User: The target is a MerR family transcriptional regulator from Actinomycetes.

Target sequence: MQIGDVAERTSLSLRTIRHYEEVGLLPEAQRSPGGFRLYTEDAVTRLLLIKQMKPLDFTLEQMREILDVRQRLASPRCSDKTRAGLQATLEDYQRLADDKLTELRRKVEHAEAFAAHLREPLS

Starting minibinder sequence: SDSAALSRLIQALIRLRARRFLRNVDIESDLSADEFIDQFQQSVMAEFGPFMNDDDRDFAEDIMFELKQAIKRRRRAARAQ

Structure prediction before any mutation:
């Protein structure tokens, strides 16, 4: 599918999709004979995961590793030894995501308190 | 410079072609929006393909996306009639 279809499926701008390719979050797209980018369903799935990670403030390297670990674990080719190492890495990221989610909830609580303060009468 | 000037000209001509294409699109056709975009892309590549660089291709992708959304809007408006 071309980049316009990907943008519709993901609700991302064409600029954002190209940027994720440039920074290595998305693998380099194949090109049609006319030189236009061609994407797979795997690319759409990967972009949707990136959208979920962005609010949690993962670094670029963390996002790339999370995506890579998940993809490798989904493969039936993964050896038992390699699988155990990948699972341990994924568990570390699960804990990090939980910590980031806790911090995000705390920020929401503080923002709600401020919004409530603004509704209080001045006097 | 010369290559920047050529790119500006190609991109202007692609935009002009897209506006003309949209004016002439038959929204009552049984062609999908994707099939219209394929026709537009083929016309752009036939005329400009040998002269386009990667920036020009990115620009053409942007124009094709805008054109597709415009065709979809016209079809939605016609159904609301």
């Amino acid at each position: 599918m071309q980049i316009g279809d990907v943008a519709e499926r993901t609700s991302l701008s064409l600029r954002t999709i190209r940027h994720y390719e440039e920074v290595g979050l998305l693998p380099e797209a194949q090109r049609s004979p006319g030189g236009f980018r061609l994407y797979t369903e795997d690319a759409v799935t990967r972009l949707l995961l990136i959208k979920q990670m962005k609010p949690l403030d993962f670094t670029l390297e963390q996002m790339r590793e999370i995506l890579d670990v998940r993809q490798r674990l989904a493969s039936p080719r993964c050896s038992d030894k390699t699988r155990a190492g990948l699972q341990a890495t994924l568990e570390d990221y699960q804990r990090l995501a939980d910590d980031k989610l806790t911090e995000l909830r705390r920020k929401v609580e503080h923002a709600e308190a401020f919004a409530a303060h603004l509704r209080e009468p001045l006097s | 410079s010369d290559s920047a000037a050529l790119s500006r000209l190609i991109q202007a001509l692609i935009r002009l072609r897209a506006r003309r294409f949209l004016r002439n699109v038959d929204i009552e056709s049984d062609l999908s929006a994707d099939e219209f975009i394929d026709q537009f892309q083929q016309s752009v590549m036939a005329e400009f393909g040998p002269f386009m660089n990667d920036d020009d291709r990115d620009f053409a992708e942007d124009i094709m996306f805008e054109l597709k959304q415009a065709i979809k809007r016209r079809r939605r408006a016609a159904r609301a009639q």

Advisor: None of these binders has been made or tested, so all structures and binding outcomes are predictions.

User: The first step mutates the binder from E to D at position 61 and F to K at position 65. E61 forms salt bridges with the target's R18 and R37, hydrogen-bonds to R37's backbone and touches I3 and F36. F65 rests on the target's G4, A7 and L14. Is the variant predicted to hold on as well as before?

Advisor: No, far less well, and no reliable pose emerges. Aspartate may be too short for glutamate's contacts, while lysine brings charge to a nonpolar patch.

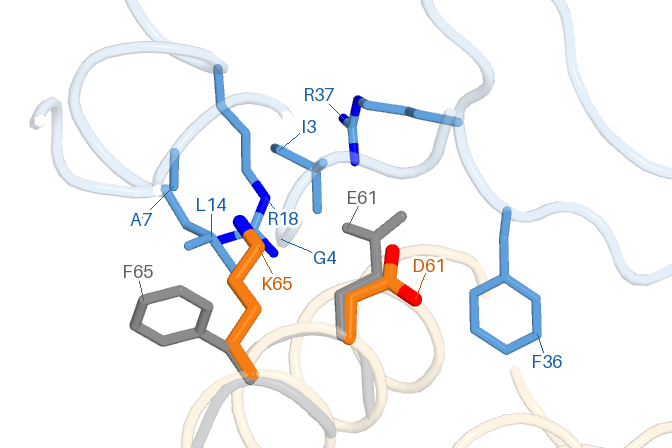
E to D at position 61 and F to K at position 65, overlaid on the earlier pose near target L14, R18 and R37, with old side chains gray, new ones orange and target residues blue. Only one of the repeated predictions is pictured each time, with dashes for its possible hydrogen bonds; the text goes by what most predictions agree on, which may be fewer bonds.

User: Next come R to W at position 57 and Q to L at position 69. R57 hydrogen-bonds to target G34's backbone and lies against G35 and F36, while Q69 hydrogen-bonds to target E8. How does this fare in the predictions?

Advisor: Far worse than the start, with no dependable placement. Tryptophan may be too bulky here, and leucine's side chain cannot hydrogen-bond.

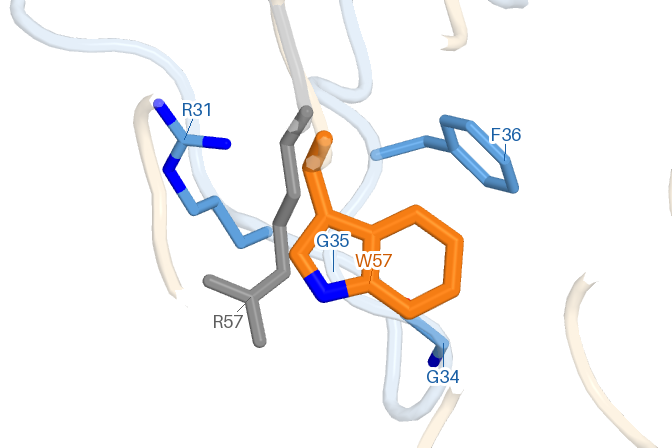
R to W at position 57, beside target G34, G35 and F36.

User: What is the expected consequence of E to L at position 61, D to Q at position 62 and F to W at position 65? D62, like E61, pairs with target R18, and F65 covers the nonpolar patch.

Advisor: Predicted binding becomes much weaker, and the pose is uncertain. Removing two acids probably leaves the target's arginines short of partners, though the larger ring could also contribute.

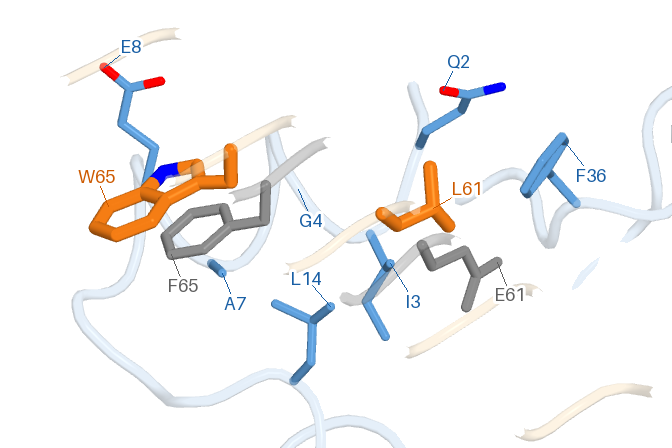
E to L at position 61 and F to W at position 65, near target I3, L14 and F36.

User: Take D to S at position 34, Q to R at position 41 and F to L at position 65. D34 sits near the target's like-charged D5, Q41 hydrogen-bonds to its Q2 and touches F36, and F65 covers G4, A7 and L14. Is the prediction better, worse or a tie?

Advisor: Worse. S34 only grazes D5, and R41 touches Q2 and F36 without the hydrogen bond. L65 meets G4, E8 and L14 but misses A7, and binder R57 now nears the target's positive R31. These costs may outweigh the relief of acid repulsion.

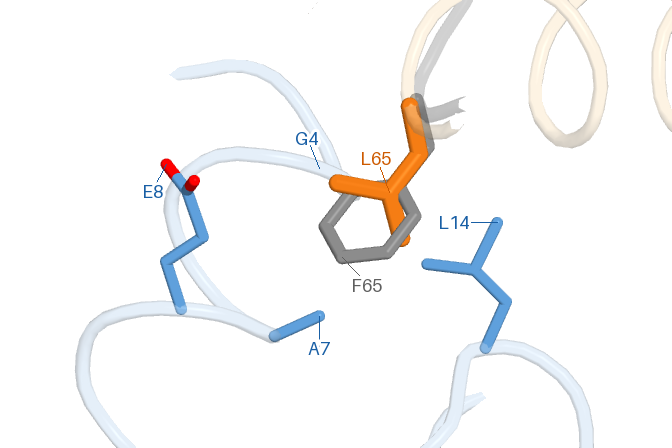
F to L at position 65, with target G4, A7, E8 and L14.

User: Would Q to I at position 41, E to K at position 61 and K to E at position 68 be expected to raise or lower binding? Q41 bonds to target Q2, E61 pairs with R18 and R37, and K68 bridges the target's D5 and E8.

Advisor: Lower it sharply, most likely, and the model settles on no pose. Both charge reversals would set like charges face to face.

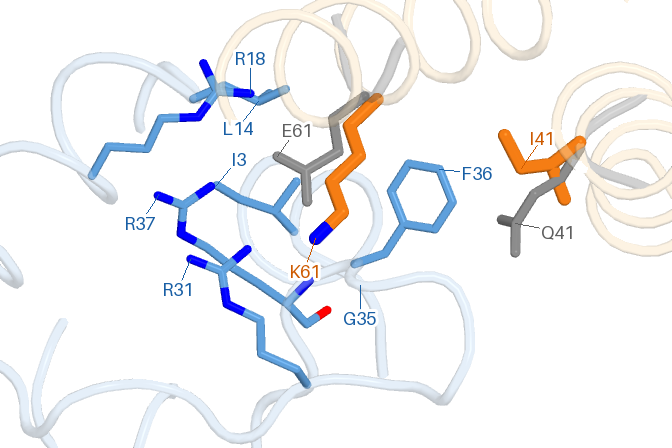
E to K at position 61 and Q to I at position 41, overlaid on the earlier pose near target R18, F36 and R37.

User: Consider M to V at position 45 and R to V at position 57. M45 touches target G34 and F36, and R57 contacts G34 through F36. Is binding predicted to be raised, lowered or preserved?

Advisor: Raised, making this the best design so far. V45 keeps methionine's contacts, and V57 stays against G35 and F36 while giving up the G34 hydrogen bond. Compact nonpolar side chains may suit this surface, though neither mutation can be credited alone.

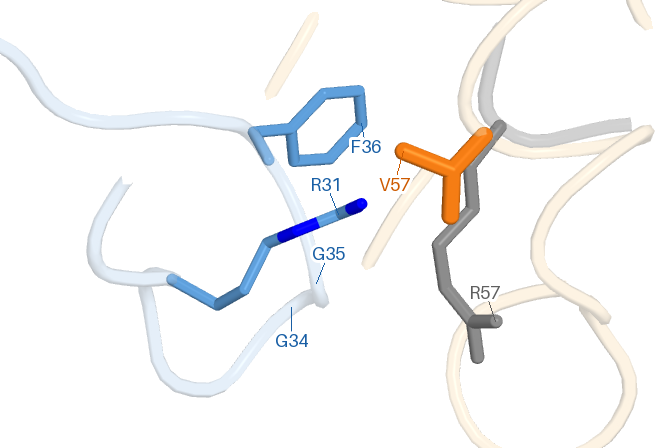
R to V at position 57, beside target R31, G35 and F36.

User: From that design, the next step makes Q to Y at position 41 and V to Y at position 57. Both old residues touch target F36, with Q41 also bonding to Q2 and V57 meeting G35. Is the modelled grip as good?

Advisor: No, it is far poorer. Y41 hydrogen-bonds to target S32 instead of Q2, and Y57 to G34's backbone. Both still touch F36, and binder F65 gains contact with E8. The contacts don't explain the drop, though two large rings may fit awkwardly.

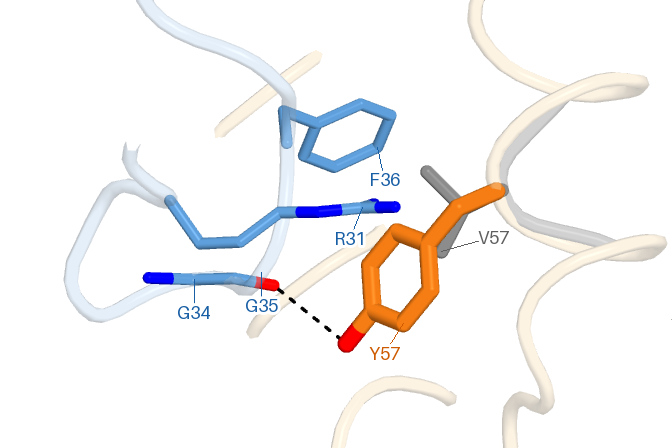
V to Y at position 57, beside target G34, G35 and F36.

User: How do E to I at position 61, D to N at position 62 and F to L at position 65 compare with the best design so far? The acids pair with target R18, and F65 leans on L14.

Advisor: They are predicted to fare far worse, with no trustworthy pose. Asparagine resembles aspartate in shape but lacks its charge, so lost salt bridges are again a plausible cause.

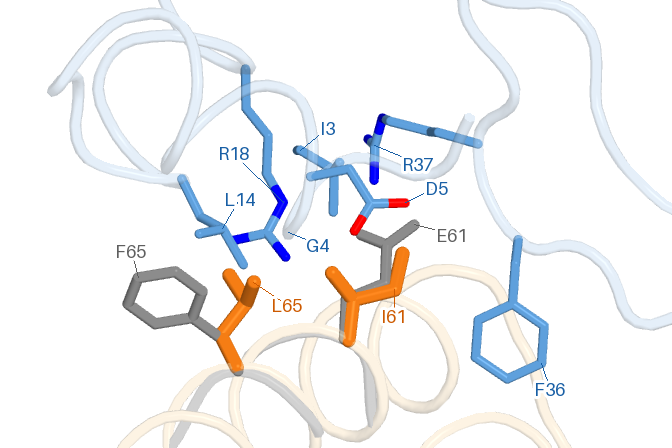
E to I at position 61 and F to L at position 65, overlaid on the earlier pose near target L14, R18 and R37.

User: What follows from L to R at position 9, Q to A at position 42 and D to R at position 54? L9 and Q42 have no lasting target contact, and D54 just brushes target R31.

Advisor: Predicted binding becomes stronger, and all three carry forward into the best design so far. R54 forms a salt bridge with target E28 and lies against R31 despite their shared charge. That bridge is the likeliest reason, although R9 and A42, still without steady contact, could help indirectly.

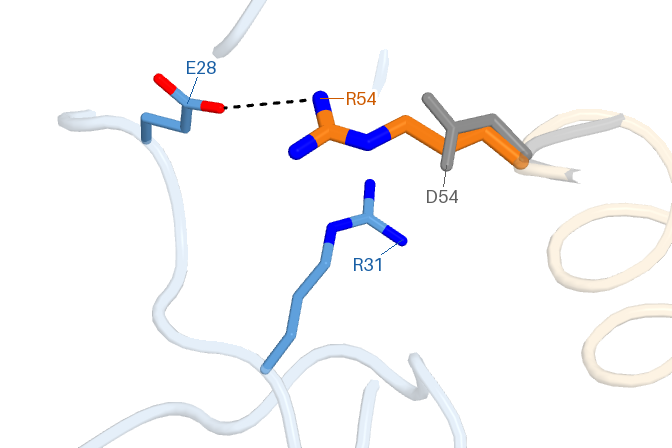
D to R at position 54, with target E28 and R31.

User: Now take V to A at position 57, D to M at position 62 and K to H at position 68. V57 touches target G35 and F36, D62 pairs with R18, and K68 with D5 and E8. Which label does the prediction earn?

Advisor: Much worse, with the placement unresolved. Methionine and mostly neutral histidine would forfeit salt bridges, and alanine offers less packing surface.

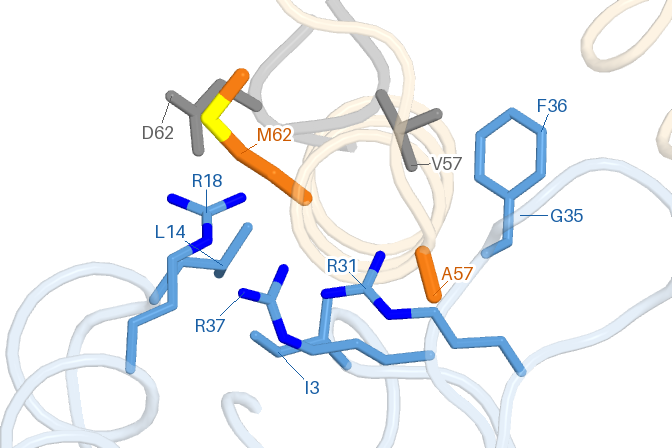
D to M at position 62 and V to A at position 57, overlaid on the earlier pose near target R18, G35 and F36.

User: Which way should R to P at position 54, K to R at position 68 and A to W at position 78 move binding? R54 pairs with target E28, K68 with D5 and E8, and A78 has no steady partner.

Advisor: Far down, by prediction, and no clear pose remains. Proline cannot form the E28 bridge and may disturb the binder's third helix.

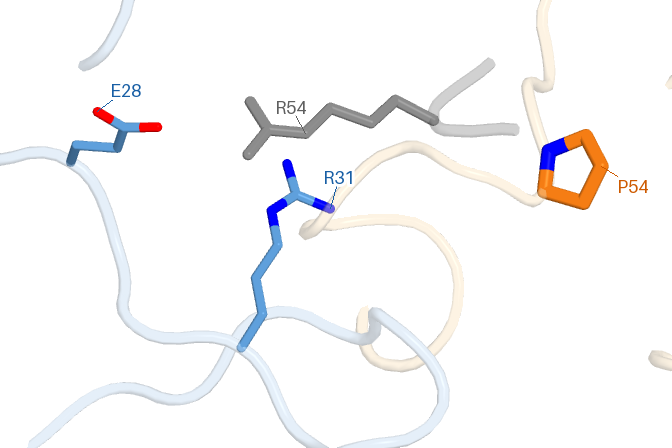
R to P at position 54, overlaid on the earlier pose beside target E28 and R31.

User: Do E to D at position 61, M to F at position 64 and K to E at position 72 raise, lower or preserve modelled binding? E61 engages target R18 and R37, M64 touches F36, and K72 pairs with E8.

Advisor: They lower it greatly, leaving the pose in doubt. E72 would likely repel E8, and the shorter acid or the rigid ring may add to the cost.

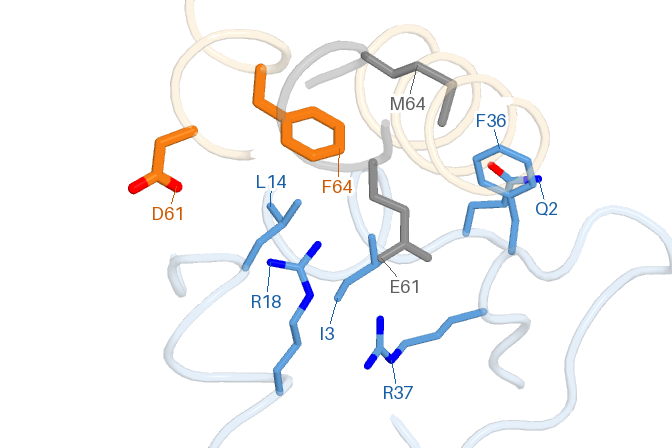
E to D at position 61 and M to F at position 64, overlaid on the earlier pose near target R18, F36 and R37.

User: With D to A at position 55 and K to R at position 68, is the binder expected to hold on as well? D55 has no steady contact, while K68 bridges target D5 and E8 and lies along E8.

Advisor: No, less well. R68 keeps both salt bridges but leans on D5 instead, and A55 gains no partner. These contacts offer no clear explanation.

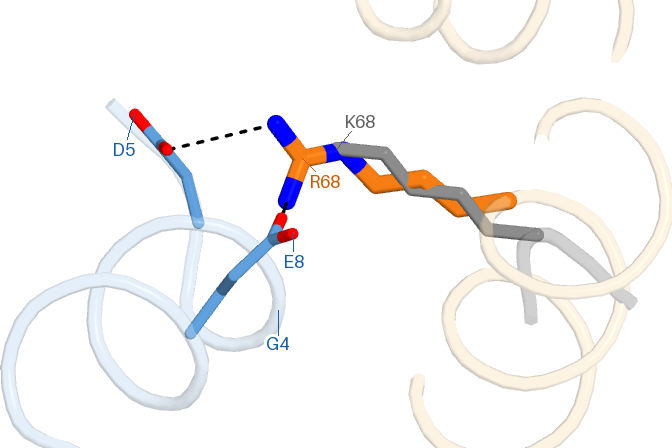
K to R at position 68, with target D5 and E8.

User: How does the variant with F to Q at position 65 and K to R at position 72 fare? F65 covers target G4, A7 and L14, and K72 pairs with E8.

Advisor: It is predicted to fare worse. R72 keeps the bridge, but Q65 reaches only G4 and L14. Binder K68 stops resting against E8, while V45 picks up contact with G34. Polar glutamine probably covers the patch less well than phenylalanine.

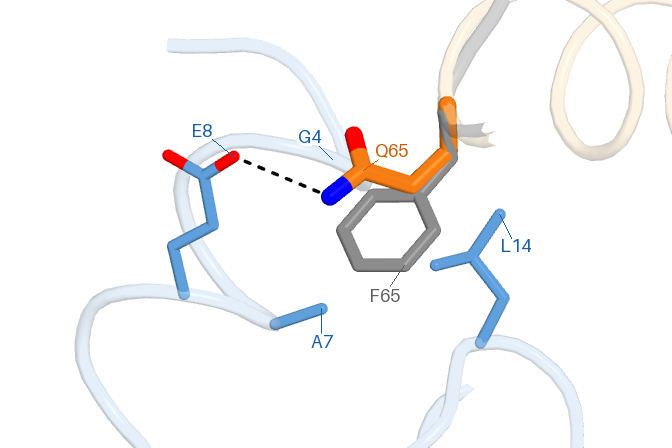
F to Q at position 65, with target G4, A7 and L14.

User: What is the effect of R to F at position 54, K to M at position 68 and K to G at position 72? R54 pairs with target E28, both lysines with E8, and K68 also with D5.

Advisor: Computed binding becomes much weaker. F54 only touches R31, M68 scarcely reaches D5 and E8, and G72 loses contact. Binder Q69's hydrogen bond to E8 also goes, though V45 touches G34. Leaving the target's acids unpaired is the likely cause.

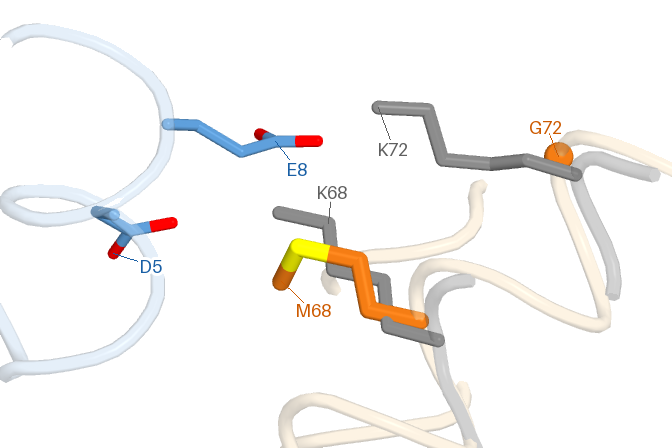
K to M at position 68 and K to G at position 72, near target D5 and E8.

User: Are D to T at position 58, A to D at position 60 and K to E at position 68 predicted better, worse or tied? D58 bridges target R18 and R37, A60 touches F36, and K68 pairs with D5 and E8.

Advisor: Far worse, without a credible pose. Threonine cannot form salt bridges, D60 would press a charge against F36, and E68 would face two acids.

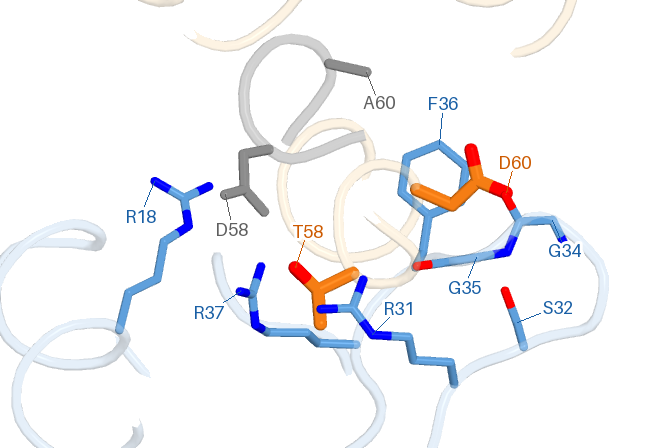
D to T at position 58 and A to D at position 60, overlaid on the earlier pose near target R18, F36 and R37.

User: Which design is best overall?

Advisor: The one carrying L to R at position 9, Q to A at position 42, M to V at position 45, D to R at position 54 and R to V at position 57. It is predicted to bind far better than the start, with a confidently modelled interface.

Its sequence is: SDSAALSRRIQALIRLRARRFLRNVDIESDLSADEFIDQFQASVVAEFGPFMNRDDVDFAEDIMFELKQAIKRRRRAARAQ

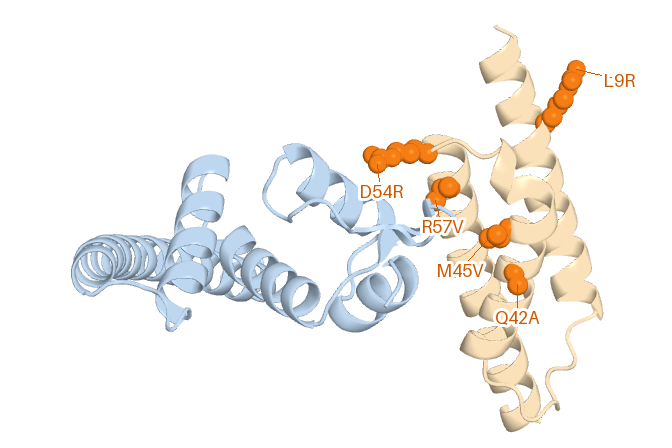
The final complex, with the target pale blue, the binder pale orange and side chains that differ from the start as orange spheres.

User: What does this target want from a binder?

Advisor: The predictions favor matched charges along the binder's third helix, though every step combines mutations, so individual roles are inferred. Acidic D58, E61 and D62 surround the target's R18, with the first two also reaching R37. K68 and K72 meet its D5 and E8 patch, helped by Q69's hydrogen bond, and R54 reaches its E28.

They also favor a nonpolar cover for target F36, from the binder's compact V45, V57 and A60 and flexible M64, with Q41 bonding to Q2 alongside. Phenylalanine suits position 65, over the target's G4, A7 and L14.

The changes to avoid, on these predictions, are neutralizing or reversing the paired charges, shortening E61, placing large rings at position 57 and replacing F65.